Interviewer: The target is a PepSY domain-containing protein from Psychrobacter, possibly a single domain of it: MLNPRNNKRYKNDDIEDSIKRDSRYPAIKQRAVNKVRSMGYRVEDIEFEEKNGRGVFEIEAKRGSQEYEILLGYPNLNVIKIEKD

The starting binder is a nanobody: QVQLVESGGGLVQPRGSLRLSCAASGFTSSIQGMSWYRQAPGKEREMVSTIIFNIGHINYSDSVKGRFTISRDNAKNTVYLHMNSLKPEDTAVYYCNAHGAFGNPWGQGTQVTVSS

Co-folded model of the target and the binder:
């Protein structure tokens, strides 16, 4: 009997691919970087992932010598979490 | 589930001062920080200042650094923007936005007008 979790994994890949093909994606990604910079951080890396059926930017950021993880929701760029790494 | 109300705006002369308040209600324990934004007529909304509660970070845009101060009340439900040395270019509707809060809440804004 198939595990329901496997079906959710396949759905997550489809959602991520659909969002990355959206013509708005490159501009929204740049706005995410700009937002984190405006909050006083240097952006080191940005990745897009799907969580619970929604897109999320995961951003590695620095302030001074300390690293932080910042999660922004897609497409509205609401701050979900800011944590020290 | 979080509601924000801005207050404290008004008409002020150049080089004057104002204190804006952003009062949060509802499920406020989810709030990790707050930002002040402003929007002048015909312009895009821009970030003014950010405070992140748990790590203690504060940031200001270059246009307000040294003149504006963001602070948090001990009750942890209100964030202030102390505006000093006001200039006509500070005229805008000021909004607060809560970070980490469910639903990405914004207030309705408070008007600040600095006479020329």
């Amino acid at each position: 009997m198939l595990n329901p979790r496997n079906n959710k994994r396949y759905k997550n890949d489809d959602i991520e691919d659909s969002i990355k093909r959206d013509s708005r994606y490159p501009a929204i990604k740049q706005r995410a970087v700009n937002k984190v910079r405006s909050m006083g951080y240097r952006v080191e890396d940005i990745e897009f992932e799907e969580k619970n059926g929604r897109g999320v930017f995961e951003i590695e950021a620095k302030r001074g010598s300390q690293e932080y993880e910042i999660l922004l929701g897609y497409p509205n760029l609401n701050v979900i979490k800011i944590e020290k790494d | 589930q979080v509601q924000l109300v801005e207050s404290g705006g008004g008409l002020v002369q150049p080089r004057g001062s104002l204190r804006l308040s952003c009062a949060a209600s509802g499920f406020t324990s989810s709030i990790q920080g707050m930002s002040w934004y402003r929007q002048a007529p015909g312009k895009e909304r821009e970030m003014v200042s950010t405070i992140i509660f748990n790590i203690g970070h504060i940031n200001y845009s270059d246009s307000v650094k040294g003149r504006f101060t963001i602070s948090r009340d001990n009750a942890k439900n209100t964030v202030y923007l102390h505006m000093n040395s006001l200039k006509p270019e500070d005229t805008a509707v000021y909004y607060c936005n809560a970070h980490g809060a469910f639903g990405n809440p914004w207030g309705q804004g408070t008007q600040v007008t600095v006479s020329s």

How does it sit?

Designer: All structures here are computed, and every binding outcome is a prediction from the modelled interface, not a measurement. Numbering runs sequentially along each chain. The nanobody's framework M47 and CDR2 residues T50 and N59 cover the target's S38 to G40, where a helix ends. Binder I55, H57 and I58 meet the patch formed by target Y41, R63 and Y68. CDR3 lies along the target's N78 and V79 loop, while binder Q32 and I52 reach the strand at target I82.

Interviewer: Step one is H to Y at position 57. True or false: this variant and the starting design are predicted to bind about equally?

Designer: False; it is predicted to bind far worse, with no reliable pose. Binder H57 hydrogen-bonds to target Y41 and Y68 and rests against both, as well as R63. Tyrosine is longer and lacks the ring nitrogens, so it probably cannot reproduce that fit.

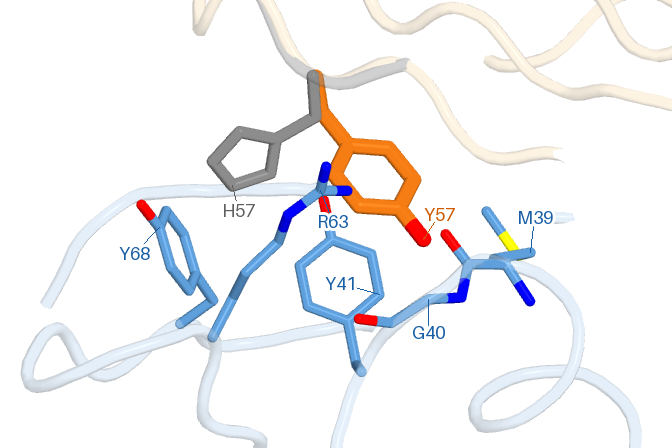
H to Y at 57, overlaid on the earlier pose near target Y41, R63 and Y68, with the old side chain gray, the new one orange and target residues blue. These views use one predicted model apiece and draw its polar contacts as dashes; the description keeps to bonds found in a majority of the models.

Interviewer: Take T to E at 50, H to F at 57 and N to R at 59. Is that a predicted gain in affinity?

Designer: No, a large loss, and the model cannot place the binder with confidence. Phenylalanine cannot make histidine's hydrogen bonds, and long charged side chains replace the compact T50 and N59 against target M39. Any of these could be responsible.

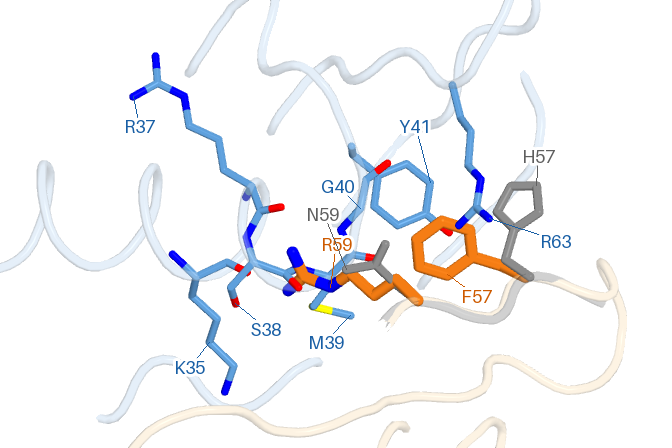
H to F at 57 and N to R at 59, overlaid on the earlier pose near target S38, M39, Y41 and R63.

Interviewer: What do H to Y at 57, G to D at 100 and N to D at 104 do to binding?

Designer: They greatly weaken predicted binding and leave the pose uncertain. Binder G100 had paired with the backbone of target V79, and N104 had touched target N78. Since tyrosine at 57 is so damaging alone, we learn little about the aspartates.

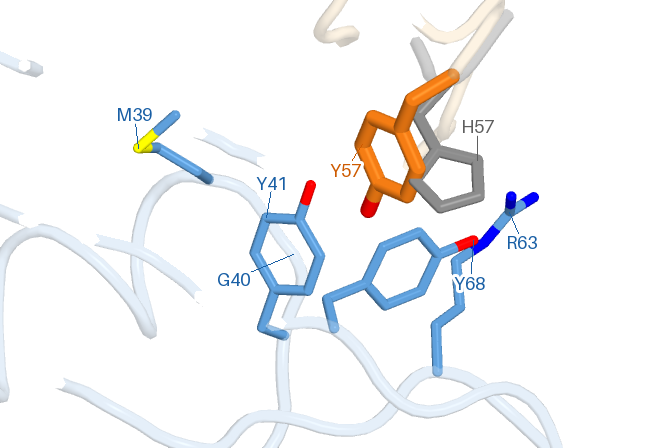
H to Y at 57, with target M39, Y41, R63 and Y68.

Interviewer: With H to I at position 99, affinity is about the same. True or false?

Designer: False; the prediction is weaker binding. Isoleucine touches target V79 as histidine did, but neighbouring binder G100 loses its backbone hydrogen bond to that residue. A side chain branched so near the backbone may nudge CDR3 out of alignment.

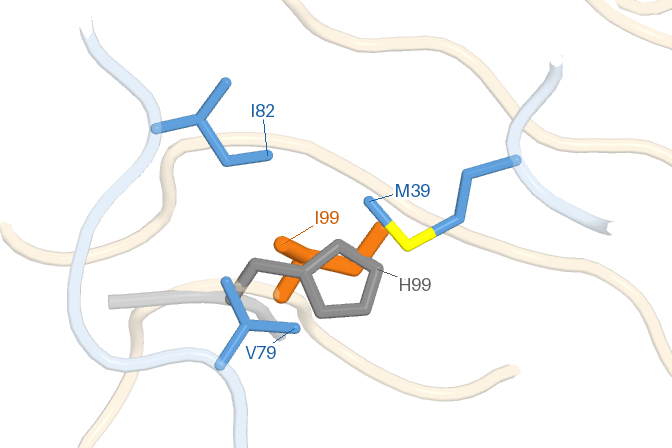
H to I at 99, with target M39, V79 and I82.

Interviewer: Does I to V at position 55 gain affinity?

Designer: No, it reduces predicted affinity. Valine still lies against target Y68 and adds contact with K84. Being a carbon shorter, it may cover the tyrosine ring less well, though the contacts show no obvious loss.

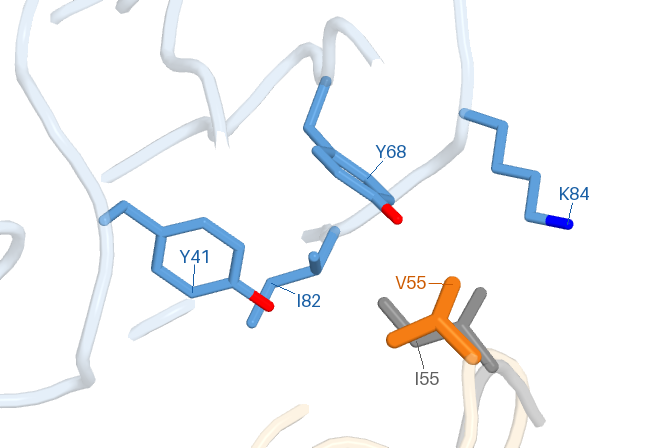
I to V at 55, with target Y41, Y68, I82 and K84.

Interviewer: What does I to T at position 58 do?

Designer: It strengthens predicted binding, and this becomes the working design. Both residues bond to target R63 through their backbone. The change appears elsewhere: binder Q32 trades its hydrogen bond to the backbone of target I82 for bonds to the backbones of V79 and I80, and settles against V79. That suggests subtle reseating, but how threonine causes it is unclear.

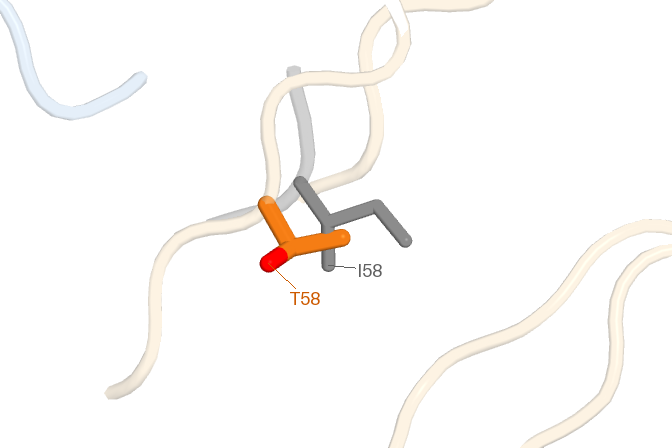
I to T at 58, with no target residue near enough to be drawn.

Interviewer: Now G to W at 100, A to T at 101 and F to Q at 102. Is it true that these bind about as well as the working design?

Designer: False; the variant is predicted to bind better, and all three carry forward. W100 keeps the backbone bond to target V79. T101 keeps alanine's bond to target N78 and loses the one to V79, but now leans on I80, a hydrophobic partner suited to its methyl group. Q102, like phenylalanine, only grazes target N78. The gain comes despite binder Q32 and N104 losing bonds to the backbones of target V79 and L77, respectively. No single mutation can take the credit.

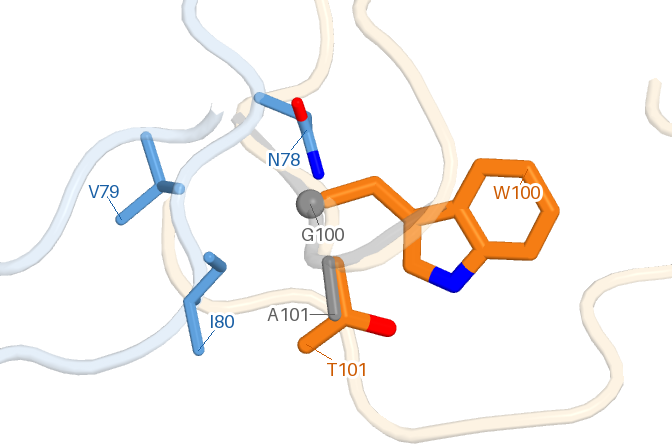
G to W at 100 and A to T at 101, with target N78, V79 and I80.

Interviewer: Is I to V at position 52 an affinity gain?

Designer: No, predicted affinity is essentially unchanged, so isoleucine stays. Valine keeps contact with target I82 and exchanges M39 for Y41. This hydrophobic patch seems to accept either side chain.

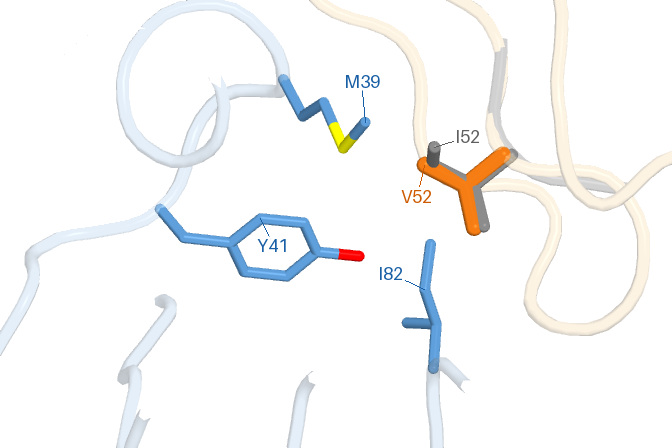
I to V at 52, with target M39, Y41 and I82.

Interviewer: What happens with Q to F at position 32?

Designer: Predicted binding falls sharply. The ring touches target V79, K81 and I82, but cannot replace glutamine's hydrogen bond to the backbone of I80. Binder T101 also loses contact with I80. The exposed strand backbone apparently needs a polar partner more than extra packing.

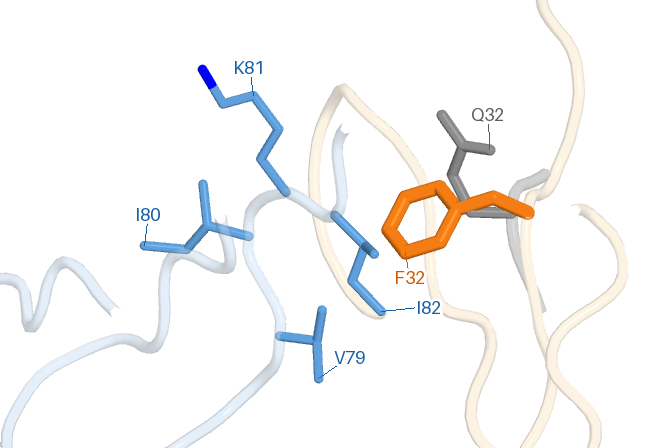
Q to F at 32, with the old binder overlaid on the new pose beside target V79, I80, K81 and I82.

Interviewer: N to Y at position 54 leaves binding about level. True or false?

Designer: False; expected binding is far worse, and no dependable pose emerges. In the working design, binder N54 hydrogen-bonds to the backbone of target I82. A short amide suits that close approach, whereas tyrosine is probably too long.

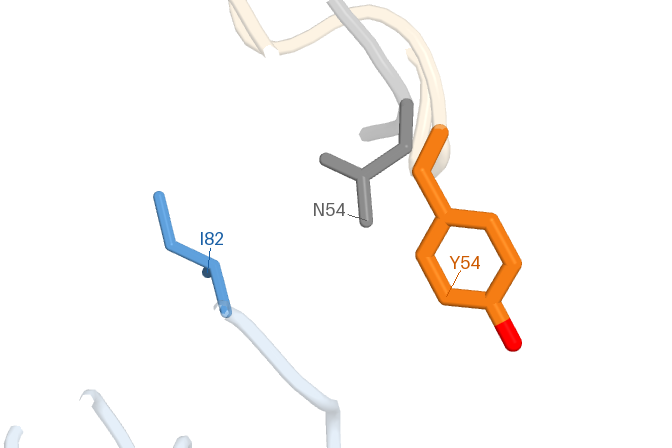
N to Y at 54, with target I82.

Interviewer: Does N to Q at position 104 improve affinity?

Designer: No, predicted affinity drops. Glutamine retains asparagine's hydrogen bonds to target K35 and the backbone of N76, and even adds contact with L77. The contacts don't explain the loss; perhaps the longer, more flexible side chain costs more to hold in place.

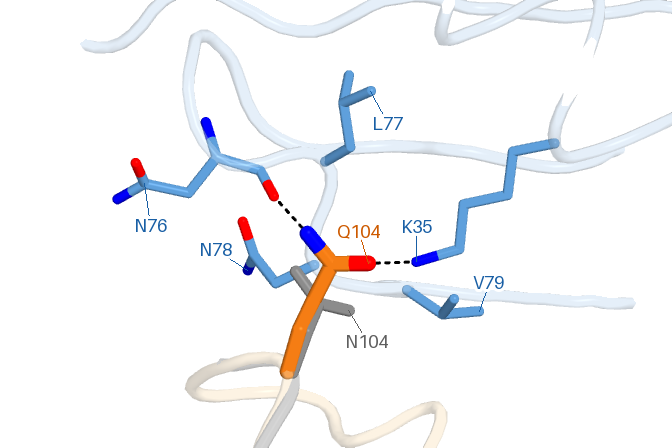
N to Q at 104, with target K35, N76, L77 and N78.

Interviewer: What is the effect of N to L at 54, H to W at 57 and N to W at 104?

Designer: Much weaker predicted binding, without a trustworthy pose. The original residues all make hydrogen bonds, reaching target I82, Y41, Y68, K35 and N76 between them. Leucine has no polar group to offer and the tryptophans may not fit, but their effects cannot be separated.

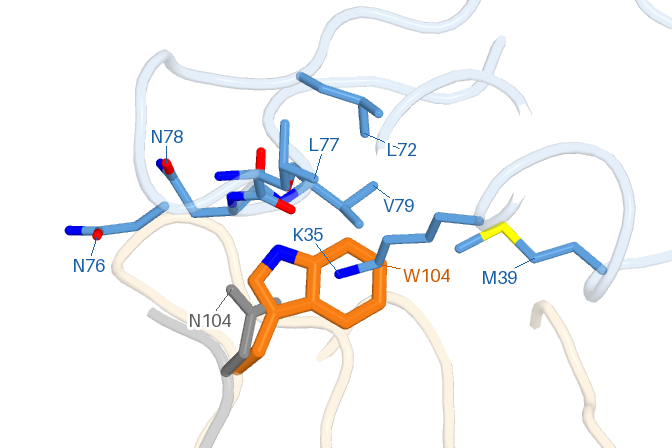
N to W at 104, overlaid on the earlier pose near target K35, N76, L77 and N78.

Interviewer: Consider T to V at 58, N to E at 59 and G to Y at 103. True or false: binding is about equal?

Designer: False; it is predicted to be far worse, and the binder sits differently. N59 had bonded to the backbone of target S38 and covered M39 and G40; E59 instead meets R63 and bonds to Y68. V58 loses the bond to target R63, and Y103 makes no lasting contact where glycine brushed N78. Glutamate cannot donate a hydrogen bond to a backbone carbonyl, which may contribute.

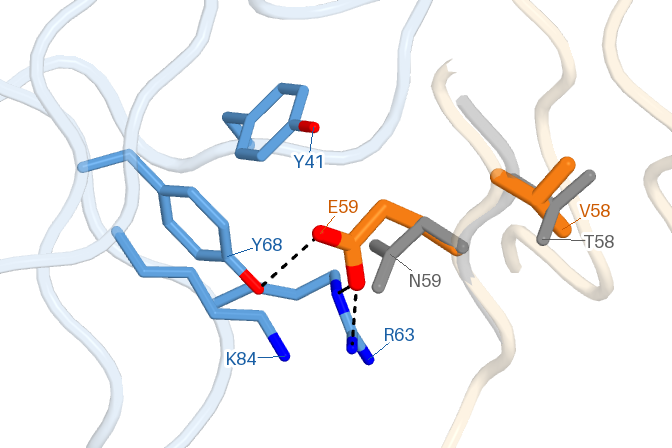
N to E at 59 and T to V at 58, with the old binder overlaid on the new pose near target Y41, R63 and Y68.

Interviewer: Do G to D at 56, H to N at 57 and T to P at 101 raise affinity?

Designer: No, they lower it in the prediction. N57 preserves the hydrogen bonds to target Y41 and Y68 and the contact with R63, but no longer packs against the tyrosines. Position 56 has no stable contact either way, and P101 keeps threonine's contacts. Binder I55 and N104 newly touch target K84 and N78, respectively. Losing the histidine ring is a plausible cause, though either other mutation could strain its loop.

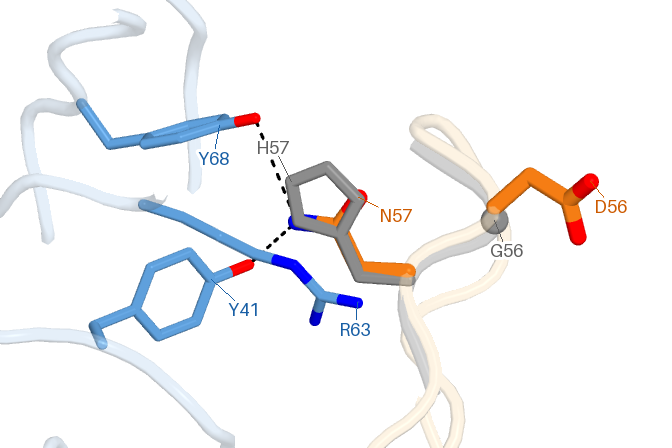
H to N at 57 and G to D at 56, with target Y41, R63 and Y68.

Interviewer: How do T to P at 58, N to S at 59 and H to F at 99 affect binding?

Designer: They weaken it greatly in the model, which finds no convincing pose. Proline may distort the backbone that bonds to target R63, serine may fall short of S38, and phenylalanine may sit differently from histidine against M39 and V79. Which matters most is unresolved.

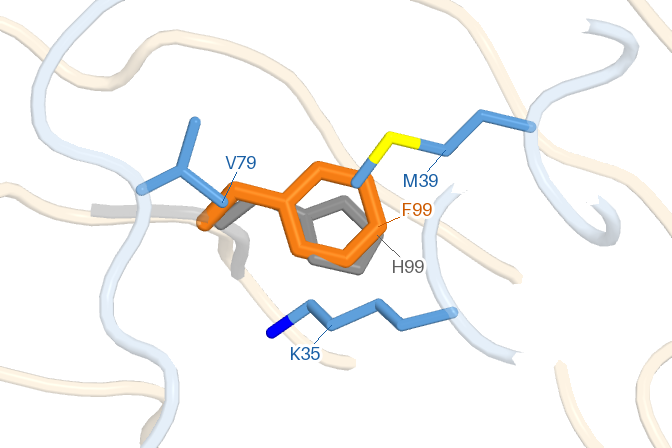
H to F at 99, overlaid on the earlier pose near target K35, M39 and V79.

Interviewer: Q to K at 32, W to I at 100 and N to Y at 104 roughly match the working design. True or false?

Designer: False; predicted binding is far worse, with the placement uncertain. The mutations put at risk binder Q32's bond to target I80, W100's backbone pairing with V79, and N104's bonds to K35 and N76. Disturbing several anchors along one stretch may be too much.

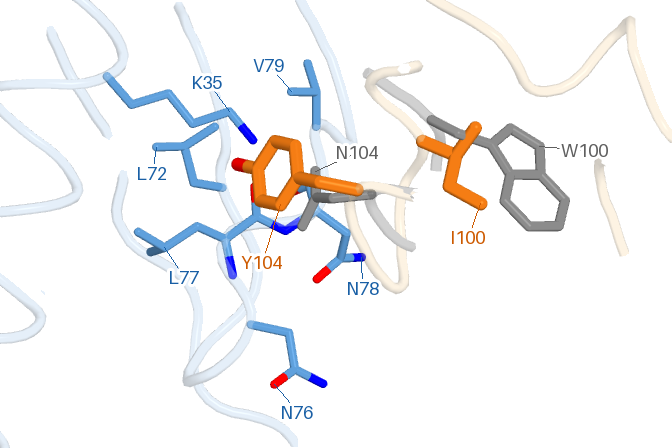
N to Y at 104 and W to I at 100, overlaid on the earlier pose near target K35, N76, N78 and V79.

Interviewer: Which design comes out best overall?

Designer: The one combining I to T at 58, G to W at 100, A to T at 101 and F to Q at 102. It has a confidently modelled interface and is predicted to bind far better than the start.

Its sequence is: QVQLVESGGGLVQPRGSLRLSCAASGFTSSIQGMSWYRQAPGKEREMVSTIIFNIGHTNYSDSVKGRFTISRDNAKNTVYLHMNSLKPEDTAVYYCNAHWTQGNPWGQGTQVTVSS

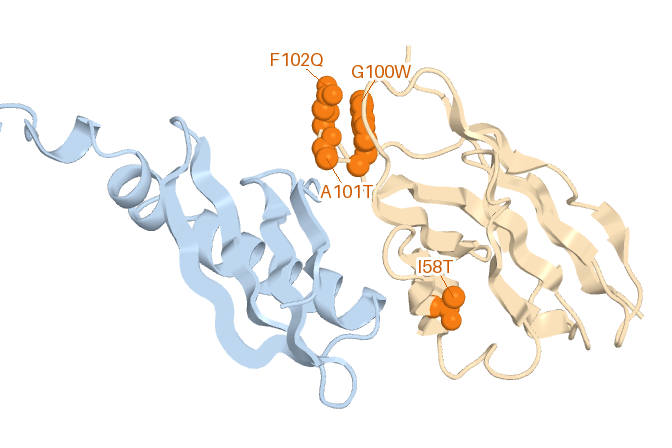
The whole final complex, with the target pale blue, the binder pale orange and side chains that differ from the start as orange spheres.

Interviewer: What does this target want from a binder?

Designer: The predictions favor well-fitted polar side chains, several of them reaching target backbone: binder Q32 to I80, N54 to I82, N59 to S38, and N104 to N76 and the side chain of K35. They favor histidine at 57, which both bonds to and packs against target Y41 and Y68.

Around those anchors, they favor isoleucine at binder position 55 against target Y68, isoleucine or valine at 52 against I82, and histidine at 99 over M39 and V79. Threonine is preferred to isoleucine at 58, and W100, T101 and Q102 are favored as a set, with the CDR3 backbone bonded to target N78 and V79.

Avoid large aromatics at binder positions 32, 54 and 57, lengthening 104 or shortening 55. Additional contacts alone are a poor guide, since several variants gain them and are still predicted to bind worse.